Researcher: How does the starting nanobody sit on its target, an SHSP domain-containing protein from Pseudomonadota?

Target: MPSRDLERWMWAEACSMLDQAERLQRQFFDPPGRRGAARAWQPPVDIYATGNELVIMAALPGVTAERLEVGIDGAMLVIAGERRLPDALRGHQVQRLEIPRGRFERRLRLPPGVYQIDRLELNHGCLVLVLHRAPSLTGE

Starting nanobody: QLQLVESGGGLVQAGGSMRLSCAASGTDNLRSMGWHRQAPGKQRELVAKILDGFPFYDDSVKGRFTISRDNTKNTVYLQMNSLKVEDTAVYYCAARPSSEFGKTYWGQGTQVTVSS

The predicted pose of the binder on its target:
């Protein structure tokens, strides 16, 4: 793939991340005791690339495999699920709730290519995905 | 419409083995398939699932249970070895279509009873 396509993808992703950060900020102003229509919050992600490999790390503290969905839908990587408050903390007085809760969904546009997930790990409050793009059949 | 049909349950002695099957009807590609169980008086809990080809297991069954999937038949299997009385439960198949995030389809359940 030409590196120009990767740059365009990274720019588009950066713009999308700025829009999503604004939406995430708005989610923090919903009081814990108010029940509205649940909106999916967007986990923060880091993305690293080398050659035909993408490594995506998503912050999903307290999320178990039971409540996690991951898949590639066309050109989009989708990370979705539900984050619930720990049952062990039931009955404790809430002093601060800053980590978003409830349903989450993050859609990430992938650079051009066919991808498969080579590694999927859920450790230490993070989802780590390693995606492998099929080797380019053409040089530049 | 997606429908899930479980089979393979029954009675088995502790230390024995049993294989559950779940066939999904319909044309949807399935992002994940898996098994949950509900013991009497307890909440339904995850046993194992395959998420985009990657298996995950509850700690209580690691090393004893193996989940596998035949994508050509849209069928998931749960091989249960070294069964314990604590494994007695209704086992439910679960599936999530690739076209819908957040929606889980459930089977009717199959009883597994492990006797001492």
């Amino acid at each position: 793939m030409p590196s120009r396509d990767l740059e365009r993808w990274m720019w588009a992703e950066a713009c999308s991340m700025l829009d999503q950060a604004e939406r995430l900020q708005r989610q923090f102003f919903d009081p814990p005791g108010r029940r509205g229509a649940a909106r999916a919050w967007q986990p923060p992600v880091d993305i690293y690339a080398t050659g035909n490999e993408l490594v995506i790390m998503a912050a999903l503290p307290g999320v178990t495999a039971e409540r996690l969905e991951v898949g590639i839908d066309g050109a989009m990587l989708v990370i979705a699920g539900e984050r619930r408050l720990p049952d062990a903390l039931r009955g404790h007085q809430v002093q601060r709730l800053e980590i978003p809760r409830g349903r989450f969904e993050r859609r990430l546009r992938l650079p051009p290519g066919v991808y498969q997930i080579d590694r999927l790990e859920l450790n230490h409050g993070c989802l780590v995905l390693v995606l492998h793009r099929a080797p380019s059949l053409t040089g530049e | 419409q997606l429908q899930l049909v479980e089979s393979g349950g029954g009675l088995v002695q502790a230390g024995g083995s049993m294989r559950l099957s779940c066939a999904a009807s319909g044309t949807d590609n399935l992002r994940s398939m898996g098994w949950h169980r509900q013991a009497p008086g307890k909440q339904r809990e995850l046993v194992a699932k395959i998420l985009d080809g990657f298996p995950f297991y509850d700690d209580s069954v690691k090393g004893r249970f193996t989940i596998s999937r035949d994508n050509t038949k849209n069928t998931v299997y749960l091989q249960m070895n070294s069964l314990k009385v604590e494994d007695t439960a209704v086992y439910y198949c679960a599936a999530r279509p690739s076209s819908e995030f957040g929606k889980t389809y459930w089977g009717q359940g199959t009883q597994v009873t492990v006797s001492s």

Modeller: Every structure and effect here is a computed prediction, untested by experiment. Numbering is sequential along each chain, without an antibody scheme. The nanobody's CDR2 covers target strand residues Leu68, Val70 and Ile117 through Leu120, plus loop residue Ala65. CDR1 and CDR3 meet at target Glu69, and CDR3 also reaches Val78 and Ala80.

Researcher: What happens with Lys49His, Phe54Trp and Phe56Met in the binder's CDR2?

Modeller: Lys49 hydrogen-bonds to the target backbone at Ala65 and Leu68, Phe54 lies along target Ile117 through Leu120, and Phe56 touches target Ala65 and Leu120. This mutant is predicted to diminish binding sharply. It has no reliable pose, and the effects of the substitutions cannot be separated.

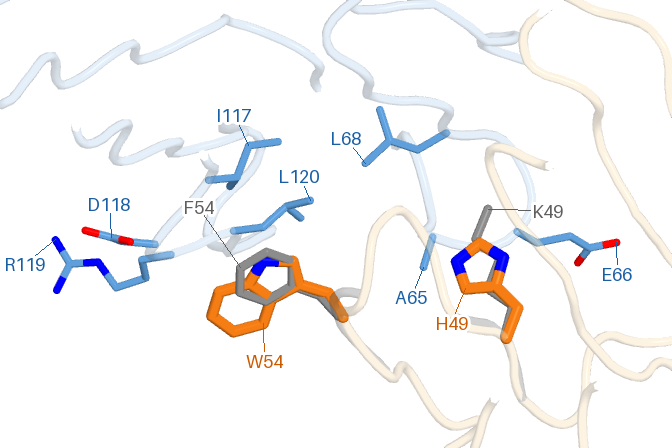
Phe54Trp and Lys49His are overlaid on the parent pose near target Ala65, Leu68 and Leu120, with old side chains gray, new ones orange and target residues blue. Throughout, dashed lines are the polar contacts of just the one model drawn; only those that persist from model to model count as bonds in the text.

Researcher: And Phe56Pro alone, replacing the ring against target Ala65 and Leu120?

Modeller: That is predicted to diminish binding greatly, leaving the pose uncertain. Proline probably sacrifices the ring's nonpolar contact and may distort the backbone.

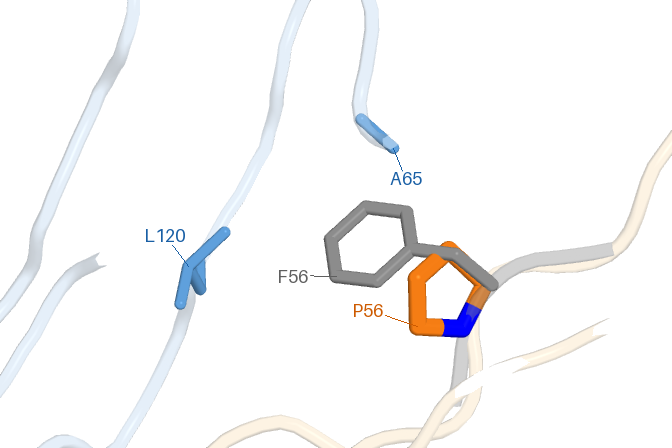
Phe56Pro is overlaid on the parent pose beside target Ala65 and Leu120.

Researcher: What about Arg31Lys, where CDR1 forms a salt bridge with target Glu69?

Modeller: It is predicted to diminish binding, with no dependable pose. Since the charge is retained, arginine's reach or its broad hydrogen-bonding group may matter.

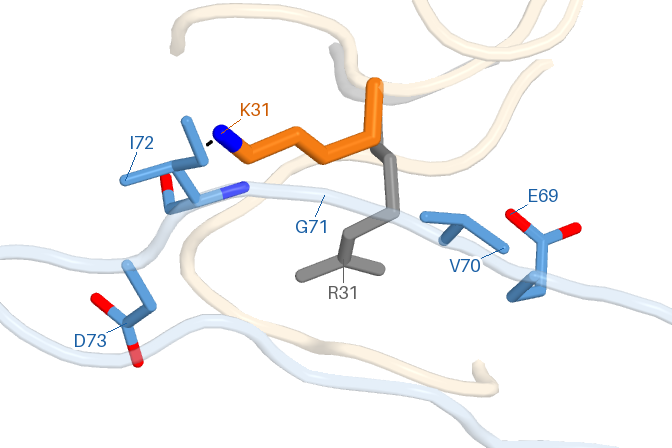
Arg31Lys is shown near target Glu69 through Asp73.

Researcher: In CDR3, Arg96 rests against target Glu69. How does Arg96His fare?

Modeller: It is predicted to boost binding, and this mutant becomes the parent sequence for further substitutions. His96 keeps the contact and adds a hydrogen bond to Glu69. Binder Ser32 also gains one to Glu69, and binder Lys49 to the backbone of target Glu66. The shorter side chain may let neighboring polar groups settle closer.

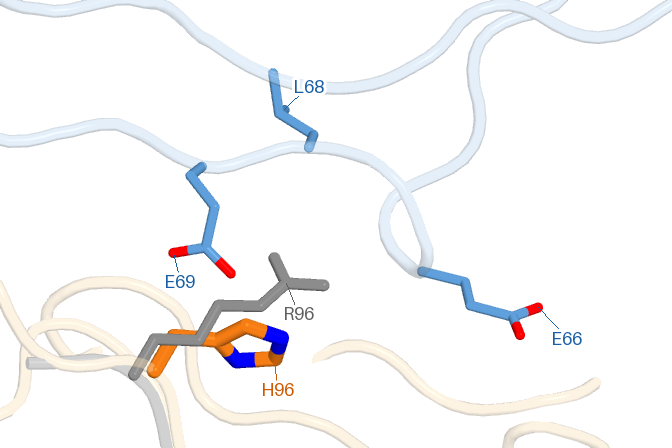
Arg96His is shown with target Glu66, Leu68 and Glu69.

Researcher: From that parent sequence, what do Lys49Ser, Asp52Thr and Phe101Asp do?

Modeller: Lys49 now has a salt bridge to target Glu69 besides its backbone bonds. Asp52, in CDR2, grazes target Val70 and Ile117, while Phe101, in CDR3, covers target Glu69, Val78 and Ala80. Together the substitutions are predicted to diminish binding severely. No clear pose emerges, but serine may be too short, and aspartate could repel Glu69.

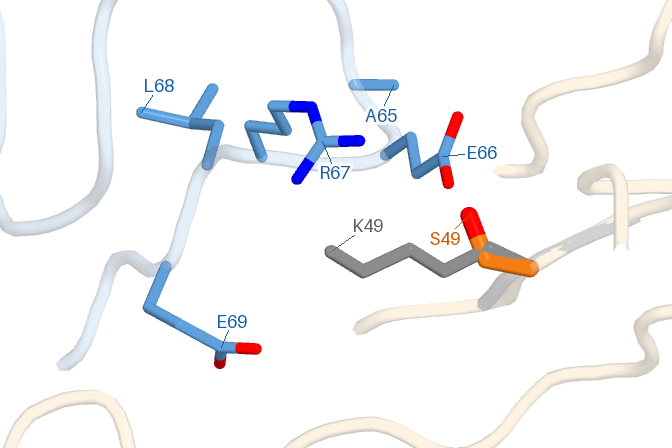
Lys49Ser is overlaid on the parent pose beside target Ala65 through Glu69.

Researcher: How about Phe56Tyr, His96Asp and Phe101Met?

Modeller: These replace the ring on target Ala65 and Leu120, the hydrogen bond to Glu69, and the ring over Val78 and Ala80. Predicted binding is greatly diminished, and the new contacts are unresolved. Negative charge beside Glu69 is a plausible cause, though it is not isolated.

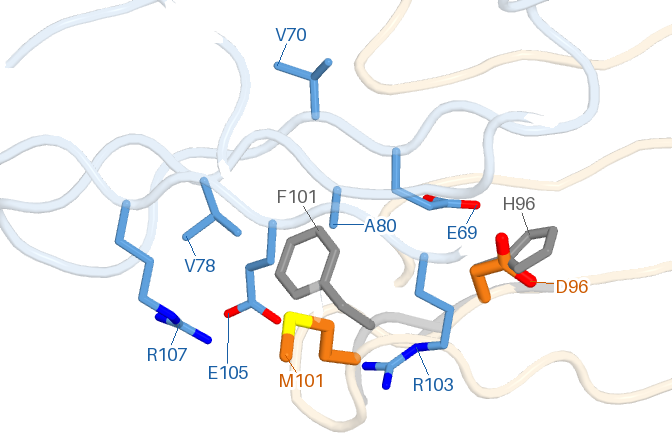
Phe101Met and His96Asp are overlaid on the parent pose near target Glu69, Val78 and Ala80.

Researcher: Ser32, in CDR1, hydrogen-bonds to target Glu69. What does Ser32Lys do?

Modeller: It is predicted to diminish binding steeply, with no trustworthy pose. Although lysine complements the glutamate's charge, it may not fit in serine's space.

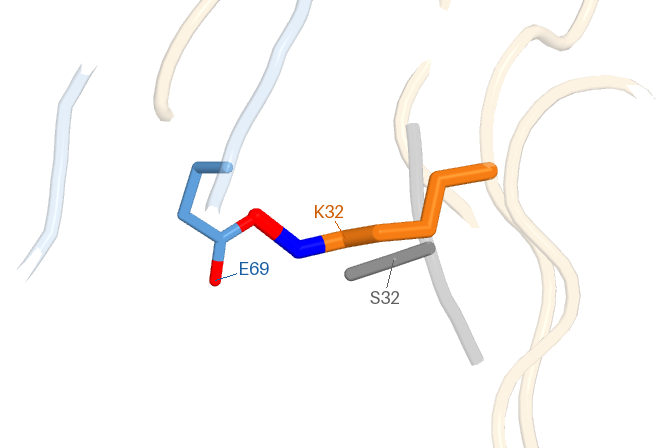
Ser32Lys is shown beside target Glu69.

Researcher: And Phe54Asn, Phe56Pro and Phe101Tyr together?

Modeller: The CDR2 rings share target Leu120, and Phe101 contacts target Glu69, Val78 and Ala80. The combination is predicted to diminish binding heavily, and its placement is uncertain. Phe56Pro was unfavorable alone and might suffice, so this says little about the other substitutions.

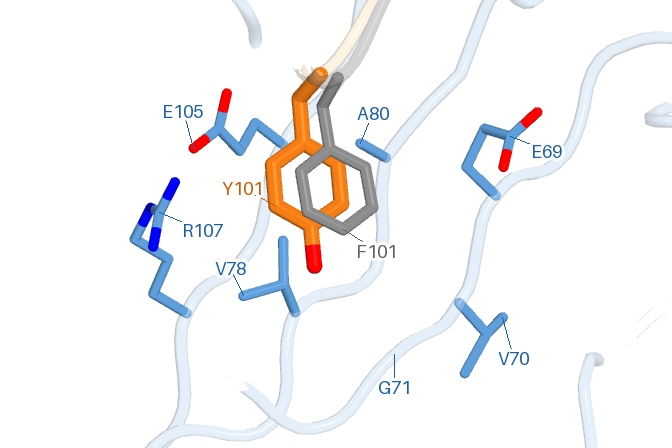
Phe101Tyr is overlaid on the parent pose near target Glu69, Val78 and Ala80.

Researcher: What if Ser32Phe replaces the serine bonded to target Glu69?

Modeller: Predicted binding diminishes sharply, without a settled pose. Lysine and phenylalanine differ chemically but are both much larger than serine, which suggests limited room.

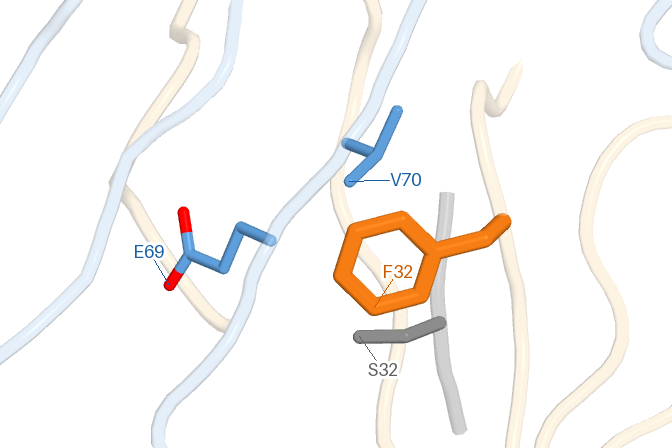
Ser32Phe is shown with target Glu69 and Val70.

Researcher: How does Phe56Leu do at the contact with target Ala65 and Leu120?

Modeller: It is predicted to diminish binding. Leucine still touches both, and binder framework residue Leu46 gains contact with Ala65, so the contacts alone do not explain the decline. A broad, flat ring may cover this surface better.

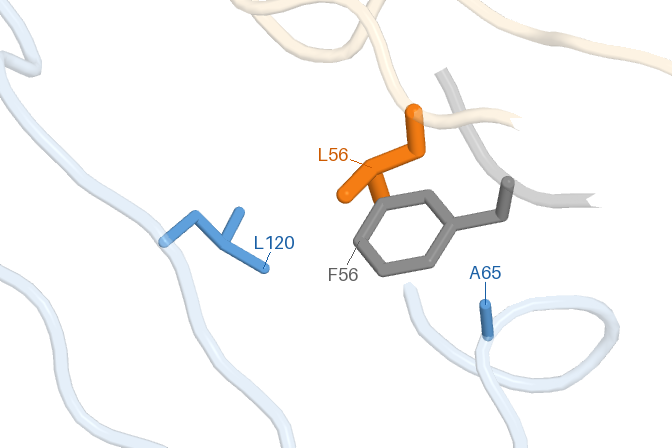
Phe56Leu is shown with target Ala65 and Leu120.

Researcher: What about Leu51Asp, Phe54Asp and Phe56Pro?

Modeller: Leu51, also in CDR2, touches target Leu68, Glu69 and Leu120 here, and both rings meet Leu120 too. This mutant is predicted to diminish binding greatly. Its pose is unreliable, but burying carboxylates against nonpolar side chains would probably add to the proline's cost.

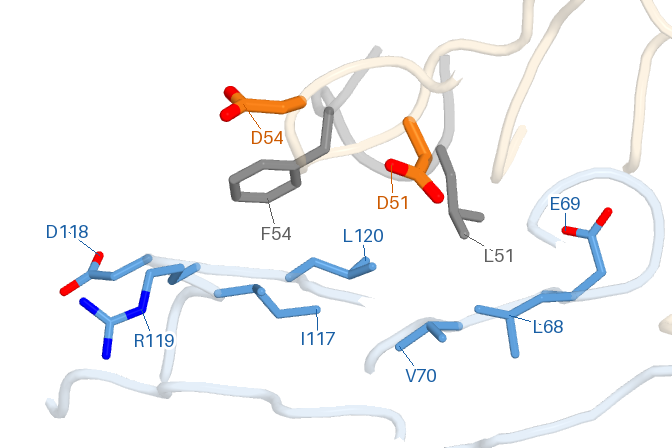
Phe54Asp and Leu51Asp are overlaid on the parent pose near target Leu68, Val70, Ile117 and Leu120.

Researcher: And Leu30Phe, Asp52Leu and His96Lys?

Modeller: Leu30, in CDR1, has no consistent target contact, Asp52 only brushes target Val70 and Ile117, and His96 hydrogen-bonds to target Glu69. The combination is predicted to boost binding greatly and becomes the parent sequence.

Leu52 nestles against target Val70, Ile117 and Leu120, Lys96 forms a salt bridge with Glu69, and binder Phe101 gains contact with Val70. Phe30 still has no regular partner. Binder Ser32 loses its hydrogen bond to Glu69, while Lys49 loses its Glu69 salt bridge and its bond to the target's Glu66 backbone. Better nonpolar coverage and the new charge pairing probably outweigh those losses, although no single substitution can take the credit.

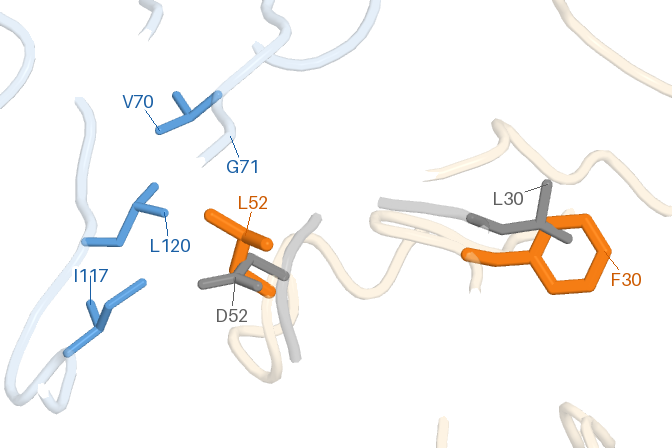
Asp52Leu and Leu30Phe are shown with target Val70, Ile117 and Leu120.

Researcher: From there, what do Arg31Gly, Leu52Trp and Phe101Leu do?

Modeller: Arg31 pairs with target Glu69, Leu52 sits on the patch around target Ile117, and Phe101 spans target Glu69, Val70, Val78 and Ala80. Replacing them is predicted to diminish binding severely, with no convincing pose. Glycine cannot keep the salt bridge, tryptophan may crowd the patch, and leucine may cover less than the ring did.

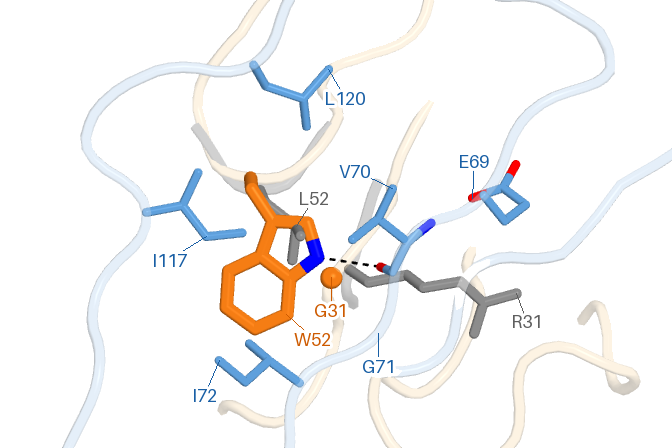
Leu52Trp and Arg31Gly are shown near target Glu69, Val70, Ile117 and Leu120.

Researcher: Binder Leu51 now lies against target Leu68, Val70 and Leu120. What does Leu51Lys do?

Modeller: Predicted binding is sharply diminished. The new contacts cannot be assigned, but a charged group would probably give up water here without finding a partner among those hydrophobic side chains.

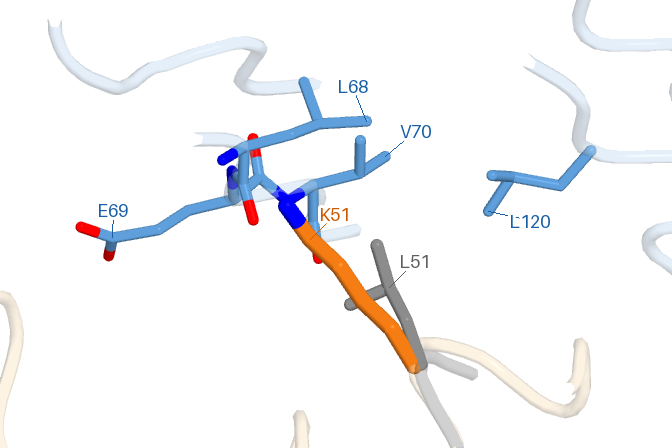
Leu51Lys is overlaid on the parent pose near target Leu68, Val70 and Leu120.

Researcher: How about Arg31Gln, Leu51Ile and Phe54Leu?

Modeller: The original residues supply a salt bridge to target Glu69, that same hydrophobic contact, and the ring along target Ile117 through Leu120. The mutant is predicted to diminish binding greatly, and its pose is undetermined. Lost charge, altered branching and a smaller nonpolar surface could each contribute.

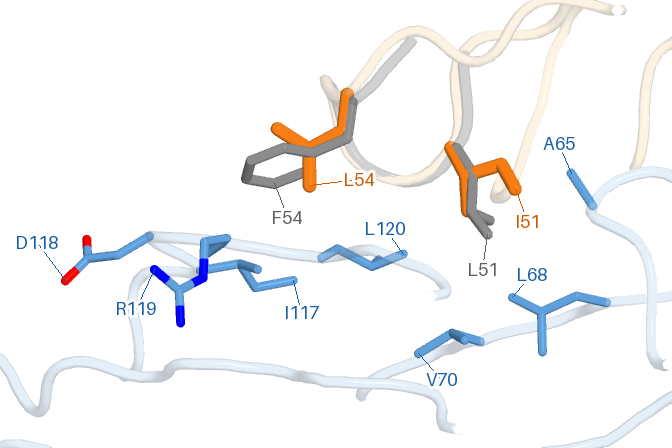
Phe54Leu and Leu51Ile are overlaid on the parent pose near target Leu68, Val70 and Ile117 through Leu120.

Researcher: Which design comes out best overall?

Modeller: The one carrying Leu30Phe, Asp52Leu and Arg96Lys, the last reached by way of histidine. Together they are predicted to boost binding greatly over the start, with moderate confidence in the modelled interface.

Final nanobody: QLQLVESGGGLVQAGGSMRLSCAASGTDNFRSMGWHRQAPGKQRELVAKILLGFPFYDDSVKGRFTISRDNTKNTVYLQMNSLKVEDTAVYYCAAKPSSEFGKTYWGQGTQVTVSS

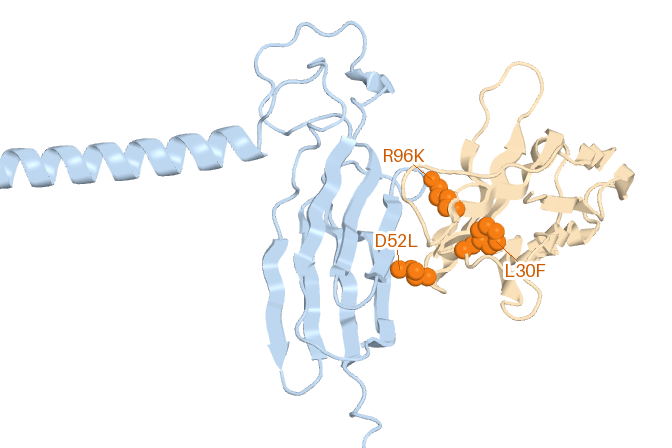
The whole final complex is shown with the target pale blue, the binder pale orange and side chains that differ from the start as orange spheres.

Researcher: So what does this target want from a binder?

Modeller: The predictions favor a hydrophobic CDR2 face around target Leu120, with leucines at binder positions 51 and 52 and phenylalanines at 54 and 56. Binder Phe101 extends that coverage over target Val70, Val78 and Ala80. Around target Glu69, they favor salt bridges from binder Arg31 and Lys96, alongside a backbone hydrogen bond from Gly102. Binder Lys49 holds the target backbone at Ala65 and Leu68.

Single substitutions in the binder argue against charge at 51, bulk at 32, proline or leucine at 56, and lysine at 31. The preferences at 49, 52, 54 and 101, and for lysine over an acidic residue at 96, are less certain because they come from combined substitutions.